The starting design is a 65-residue minibinder that rests two helices against a probable nicotinate-nucleotide adenylyltransferase from Coxiellaceae. All structures and binding effects described here come from computation, and none has been measured.

Target sequence: MFPLLGLFGGTFDPIHKGHLALANELIQKLPSLTEIQFIPSRQPPHRPSPLASPADRLEMIKRAIANQPNLILNDVEIKGNDISYTINTLKILRPLFLTHALCFILSTDAFADFKHWHQSSVILEYCHLIVVNRPNYRLPQQPWLSDLLSHHQTENAEDLGRFQFGKIFFQTLSPRPISATQIRHYLAKGDYEIVAPLLPKTVLTYIKAHKLYQQ

Starting binder: MDKEDIELLKRLIRDKKKLDKYYTKLRREGKDSQADIAARQLEVTAAMIEEQKRKIARKAKEENQ

Predicted starting complex, target first:
Amino acid sequence: MFPLLGLFGGTFDPIHKGHLALANELIQKLPSLTEIQFIPSRQPPHRPSPLASPADRLEMIKRAIANQPNLILNDVEIKGNDISYTINTLKILRPLFLTHALCFILSTDAFADFKHWHQSSVILEYCHLIVVNRPNYRLPQQPWLSDLLSHHQTENAEDLGRFQFGKIFFQTLSPRPISATQIRHYLAKGDYEIVAPLLPKTVLTYIKAHKLYQQ
Amino acid sequence: MDKEDIELLKRLIRDKKKLDKYYTKLRREGKDSQADIAARQLEVTAAMIEEQKRKIARKAKEENQ
């Protein structure tokens, strides 16, 4: 059985309690998943540049996970010079973790658009996908998705440890109605009391000290 | 002696050798952040090798009783 390594990509602009809750609940529900690496993007391929600098986003993640040894910051995408395509990150990480099964963690919304990811047909040669969904979510009915699932989907979590790559596993987690976009909106308006329960205290302190997300 | 246990040990040793070569390449190319990750994984893999050796030794002792 291969030990599992979780890969949690995102902009994290900023990281918030929703991200932490998702990661912690996933580890709780999948005991063989003992570590999740947060991998902030330098420049997401289909989105505007993040508002906070790469350095600020790294520091905020570092503060958010400081007391959680199973959550690791991985700066490989920030240190790169390229657009943050997942396949390129996997090509870097695969030879570093030869003894592990890599599990790329993504939401059902992101998975519904998976066909359009750069070199998406190759991604499952490098990792498994753990698709995090909320209760009662239904994927769009599209032929490419049905075909992909027929070849790769497993309902048995132990398959993630039996194979190093090539499986798609759906994990239902508790809803987390926290959005970085909404947090940035409130911060731009100076509404710190609304934001305070949504962020780790050390992250909010950093945001204030560095005047991030102000209009 | 469990063939699966021996094959896992062989795989871990092979993987550690590949990672050691990759680590050297990363340092030569100045990719120090990735090389630091490789160095940590070399330590992890070495520990896995030693634990697997102990497991094989325990099972061999049990089979001879």
């Amino acid at each position: 059985m291969f030990p599992l390594l979780g890969l949690f990509g995102g902009t994290f602009d900023p990281i918030h309690k929703g991200h932490l809750a998702l990661a912690n609940e996933l580890i709780q529900k999948l005991p063989s998943l003992t570590e999740i690496q947060f991998i902030p993007s330098r420049q997401p391929p289909h989105r505007p540049s993040p508002l906070a600098s790469p350095a600020d986003r790294l520091e905020m993640i570092k503060r958010a996970i400081a007391n959680q040894p199973n959550l690791i910051l991985n700066d490989v995408e920030i240190k790169g010079n390229d657009i943050s395509y997942t396949i390129n990150t996997l090509k870097i990480l695969r030879p570093l973790f030869l003894t592990h099964a890599l599990c790329f963690i993504l939401s059902t919304d992101a998975f519904a658009d998976f066909k359009h990811w750069h070199q998406s047909s190759v991604i499952l040669e490098y990792c498994h996908l753990i698709v995090v969904n909320r209760p009662n979510y239904r994927l769009p009915q599209q032929p490419w998705l049905s075909d992909l699932l027929s070849h790769h989907q497993t309902e048995n979590a132990e398959d993630l440890g039996r194979f190093q790559f090539g499986k798609i596993f759906f994990q239902t987690l508790s809803p987390r109605p926290i959005s970085a976009t909404q947090i940035r909106h409130y911060l731009a308006k100076g509404d710190y009391e609304i934001v305070a329960p949504l962020l780790p205290k050390t992250v909010l302190t950093y945001i204030k000290a560095h005047k991030l997300y102000q209009q | 002696m469990d063939k699966e246990d021996i094959e896992l040990l062989k795989r871990l040793i092979r993987d550690k050798k590949k990672l050691d070569k990759y680590y050297t390449k990363l340092r030569r190319e100045g990719k120090d952040s990735q090389a630091d990750i490789a160095a940590r994984q070399l330590e992890v893999t070495a520990a896995m090798i030693e634990e697997q050796k102990r497991k094989i030794a325990r099972k061999a002792k049990e089979e001879n009783q």

Much of the contact falls on the target's stretch from I92 to T99, where a helix runs into a loop. On the binder's first helix, R11 meets target F2, L12 meets T99, D15 and K18 lie against L98, and Y22 covers P95 and L96. On its second helix, Q34 touches target I92, I37 touches L96 and F97, Q41 also leans on F97, and M48 reaches T99. Binder S33 adds a hydrogen bond to target D75. Each variant is built on the current lead and compared with it, beginning with this design.

Q34E puts an acid in place of the second-helix glutamine that rests on target I92. For this variant, the interface is predicted to bind far worse. No reliable bound arrangement emerges, so there are no new contacts to read. Glutamate is almost the same shape as glutamine, which suggests that a negative charge is unwelcome beside the nonpolar isoleucine.

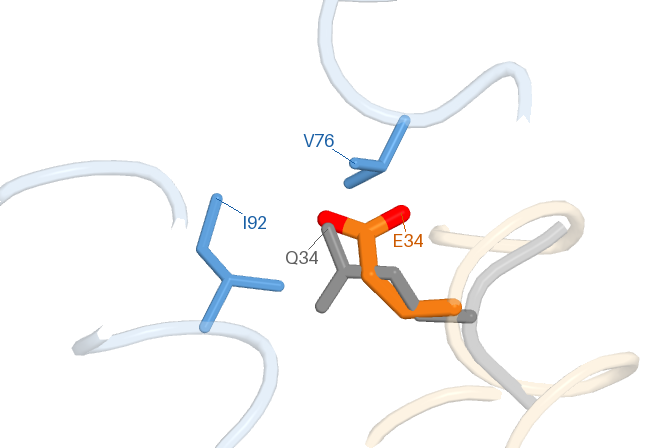
Q34E near target V76 and I92, with the old side chain in gray, the new one in orange and target residues in blue. The close-ups each come from a single predicted structure, whose polar contacts are dashed; the text counts only contacts that most of the models share.

L19I alters a first-helix leucine that only grazes target P95, L96 and L98. The L19I variant binds the target worse in the prediction. The isoleucine does settle against L98, so the contacts alone don't explain the loss. Its branching close to the backbone may suit the helix less well.

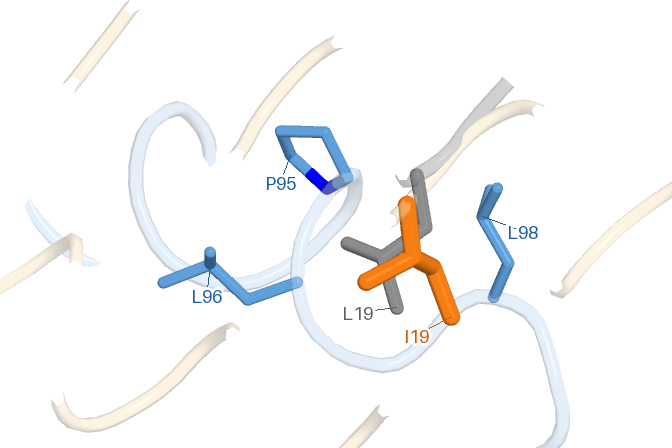
L19I beside target P95, L96 and L98.

M48N trades the second-helix methionine lying on target T99 for a short, polar asparagine. On this prediction, M48N would make binding weaker. The asparagine has no lasting contact with the target, and the hydrogen bond from binder S33 to target D75 also disappears. Methionine's long, flexible side chain probably helps keep the whole helix seated.

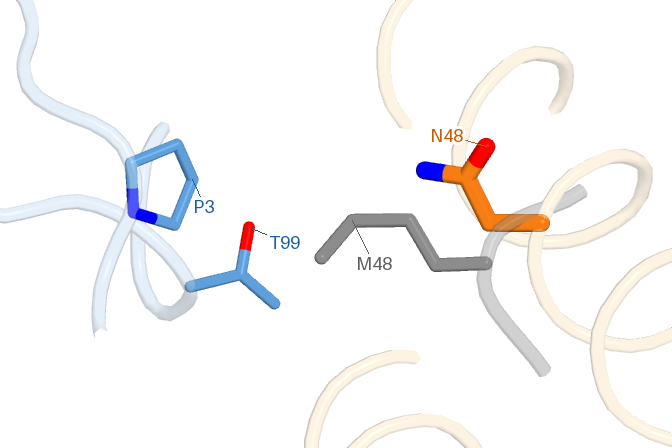
M48N with target P3 and T99.

R40Y places an aromatic ring on the second helix, where the arginine has no consistent partner on the target. Should the binder carry R40Y, its affinity is expected to fall sharply. The binder can no longer be placed with confidence. No lost arginine contact accounts for this, though the ring's bulk or the missing positive charge could matter.

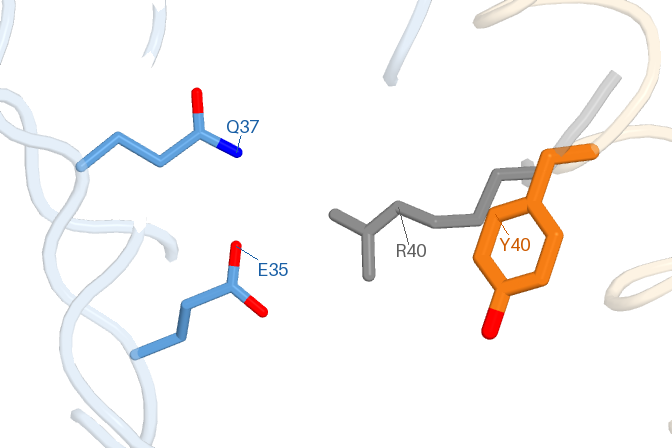
R40Y near target E35 and Q37.

Y22Q replaces the first-helix tyrosine covering target P95 and L96 with glutamine. For the Y22Q variant, modelled binding is far worse. The complex has no dependable pose. Proline and leucine offer a hydrocarbon surface, and a polar amide is likely a poor cover for it.

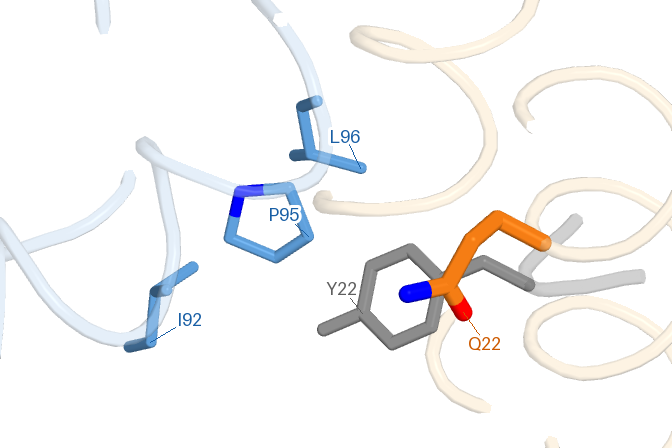
Y22Q facing target I92, P95 and L96.

Q41K swaps the second-helix glutamine that leans on target F97 for lysine. The Q41K variant is predicted to bind the target much worse. How it would sit is left uncertain. One plausible cost is that the charged amine would have to shed water to fit beside the phenylalanine.

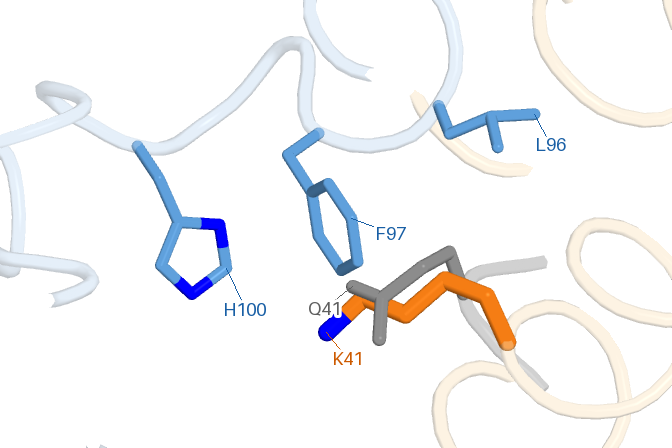
Q41K alongside target L96, F97 and H100.

Y22L returns to the binder tyrosine over target P95 and L96, this time with leucine. By the calculation, Y22L would make binding stronger, and it becomes the current lead. Leucine keeps both partners, while binder R11 gains a hydrogen bond to target Q164. Taken with Y22Q, this suggests that the site needs nonpolar packing, which leucine supplies without tyrosine's large ring and hydroxyl.

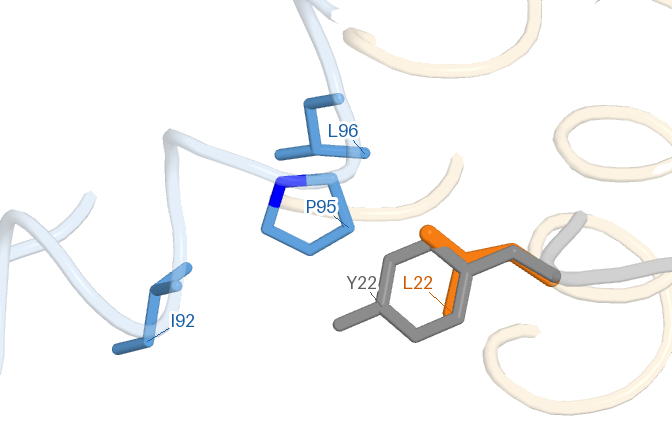
Y22L facing target I92, P95 and L96.

N64G removes the side chain of an asparagine at the binder's C-terminal end, away from the target. With N64G, the binder's computed affinity holds about steady, and the change is not kept. Glycine makes no contact either, and extra flexibility at a helix tip probably costs little.

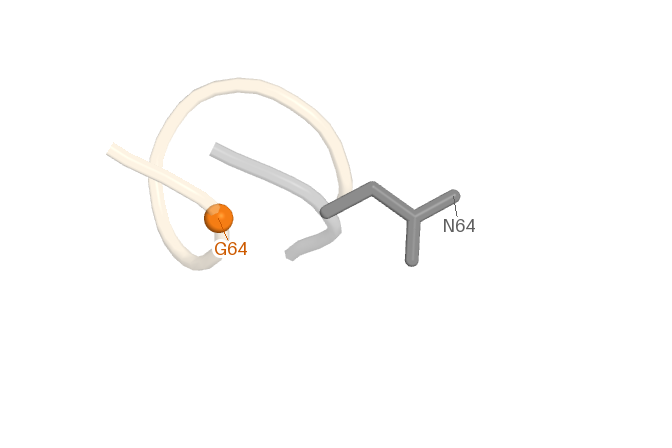
N64G, with no target residue close enough to show.

S33L puts leucine in place of the second-helix serine that hydrogen-bonds to target D75. For this variant, the predicted interface is far weaker. Leucine presses against target L73, N74 and D75 without the hydrogen bond, and binder I37 picks up N74. Meanwhile binder R11 loses target F2 and Q164, and binder K18 loses L98. The new packing seems to come at the expense of both a polar anchor and the first helix's grip.

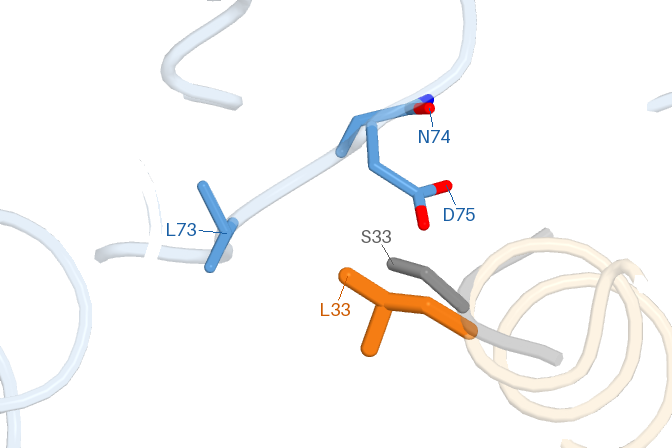
S33L near target L73, N74 and D75, with the old binder laid onto the new pose.

S33Q replaces the same serine, the partner of target D75, with a longer polar side chain. The S33Q variant is modelled to bind the target worse. Glutamine lies against target K79 and forms no hydrogen bond to D75. Polarity alone appears insufficient, perhaps because serine's short reach is what matches the gap.

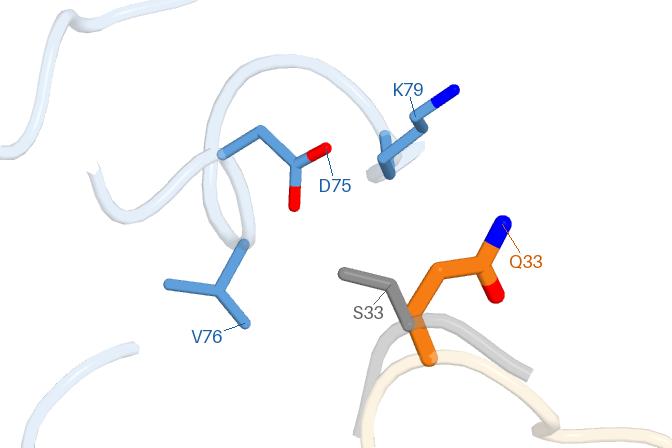
S33Q with target D75, V76 and K79.

Q34H substitutes histidine for the binder glutamine on target I92. On this prediction, Q34H would weaken binding. The ring touches target V76 as well as I92, but the hydrogen bonds from binder S33 to D75 and from binder R11 to Q164 are lost. As with Q34E, the neutral, flexible amide looks the better fit, and here a rigid ring may nudge its neighbor out of position.

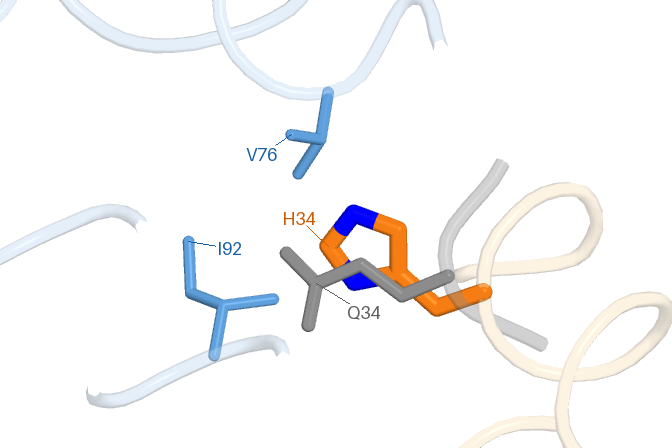
Q34H beside target V76 and I92.

M48H brings histidine to the position where the binder's methionine meets target T99. Should the binder carry M48H, its predicted affinity will drop steeply. Like asparagine before it, histidine fails to hold a contact with the target. Both results point to a need for methionine's pliable, nonpolar reach.

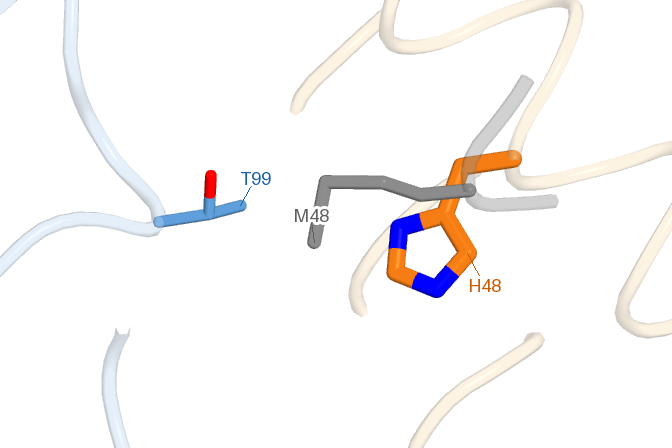
M48H near target T99.

S33I exchanges the binder serine bonded to target D75 for a branched, nonpolar isoleucine. For the S33I variant, computed binding is far worse. The binder shifts, with isoleucine against target L73 and D75. Binder Q34 now hydrogen-bonds to D75, I37 touches N74, and R40 forms a salt bridge with target E35. Yet the first helix gives up the same R11 and K18 contacts as in S33L. A larger side chain here apparently disturbs the fit by more than the added contacts repay.

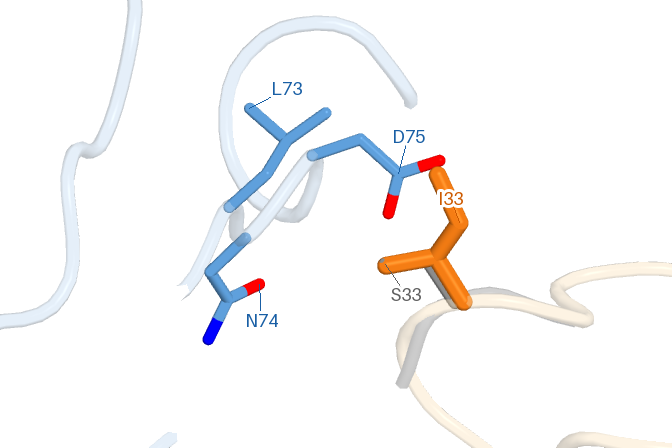
S33I near target L73, N74 and D75, with the old binder overlaid on the new pose.

D36N neutralizes a second-helix aspartate that has no regular contact with the target. The D36N variant is predicted to bind the target better, so the change joins Y22L in the current lead. Asparagine finds no regular partner either, and the hydrogen bond from binder R11 to target Q164 is lost, leaving the gain unexplained by contacts. Removing a negative charge might ease repulsion from acidic target residues such as D75.

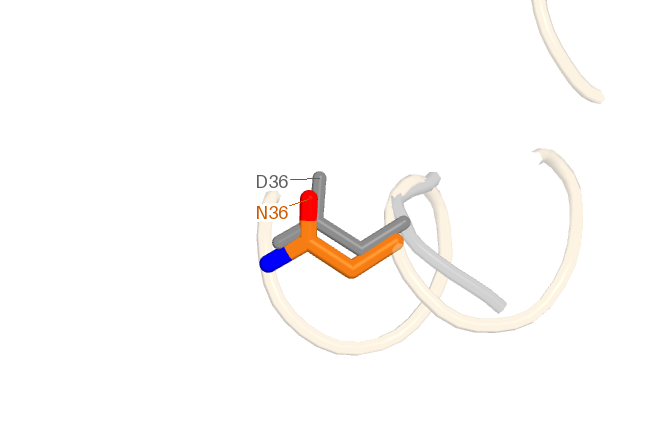
D36N, with no target residue near enough to draw.

N64G, now on the Y22L/D36N background, again replaces the asparagine near the binder's tip that makes no target contact. As modelled, N64G would leave binding essentially unchanged, and the current lead stays. The glycine also remains clear of the target, consistent with this end playing little part in the interface.

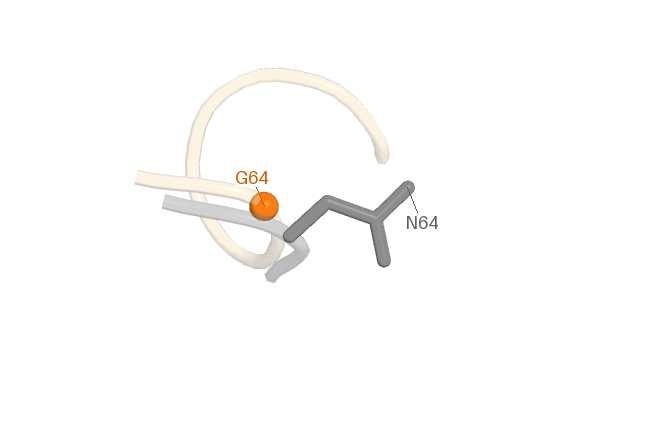
N64G on the Y22L/D36N binder, with no target residue in range.

The best design overall is Y22L/D36N, which has a confidently modelled interface and is predicted to bind far better than the start. It keeps the original contact pattern. In addition, binder D15 reaches target T99, L19 settles on L96, S33 touches K79, and R40 lies against I72.

Final binder: MDKEDIELLKRLIRDKKKLDKLYTKLRREGKDSQANIAARQLEVTAAMIEEQKRKIARKAKEENQ

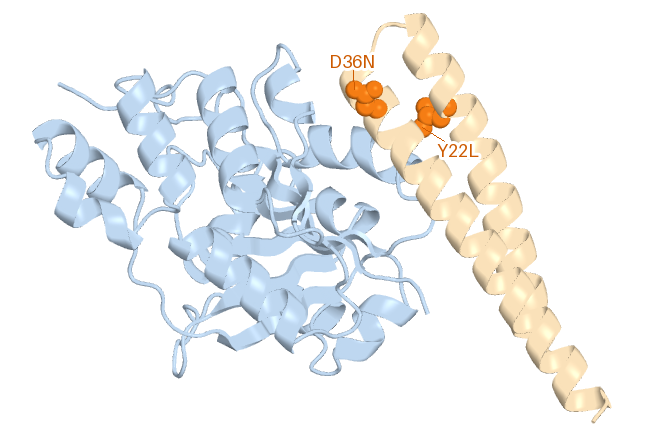
The final complex, with the target in pale blue, the binder in pale orange and the Y22L/D36N side chains as orange spheres.

For this target, the predictions favor a binder that covers the largely nonpolar stretch from I92 to T99 while keeping a short polar link to D75. On the binder's first helix, that means leucine at 22 over target P95 and L96, and leucine in preference to isoleucine at 19. On the second, it means serine at 33 for target D75, neutral glutamines at 34 and 41 against I92 and F97, and methionine at 48 to reach T99. Asparagine at 36 and arginine at 40 are also favored, for less obvious reasons. Binder R11, L12, D15, K18 and I37 complete the interface, though their preferences remain untested.

The predictions argue against glutamate or histidine at binder position 34, lysine at 41, tyrosine at 40, and polar replacements for the packing at 22 and 48. They also argue against enlarging S33, where leucine, isoleucine and glutamine each find new contacts but give up the serine's hydrogen bond to target D75.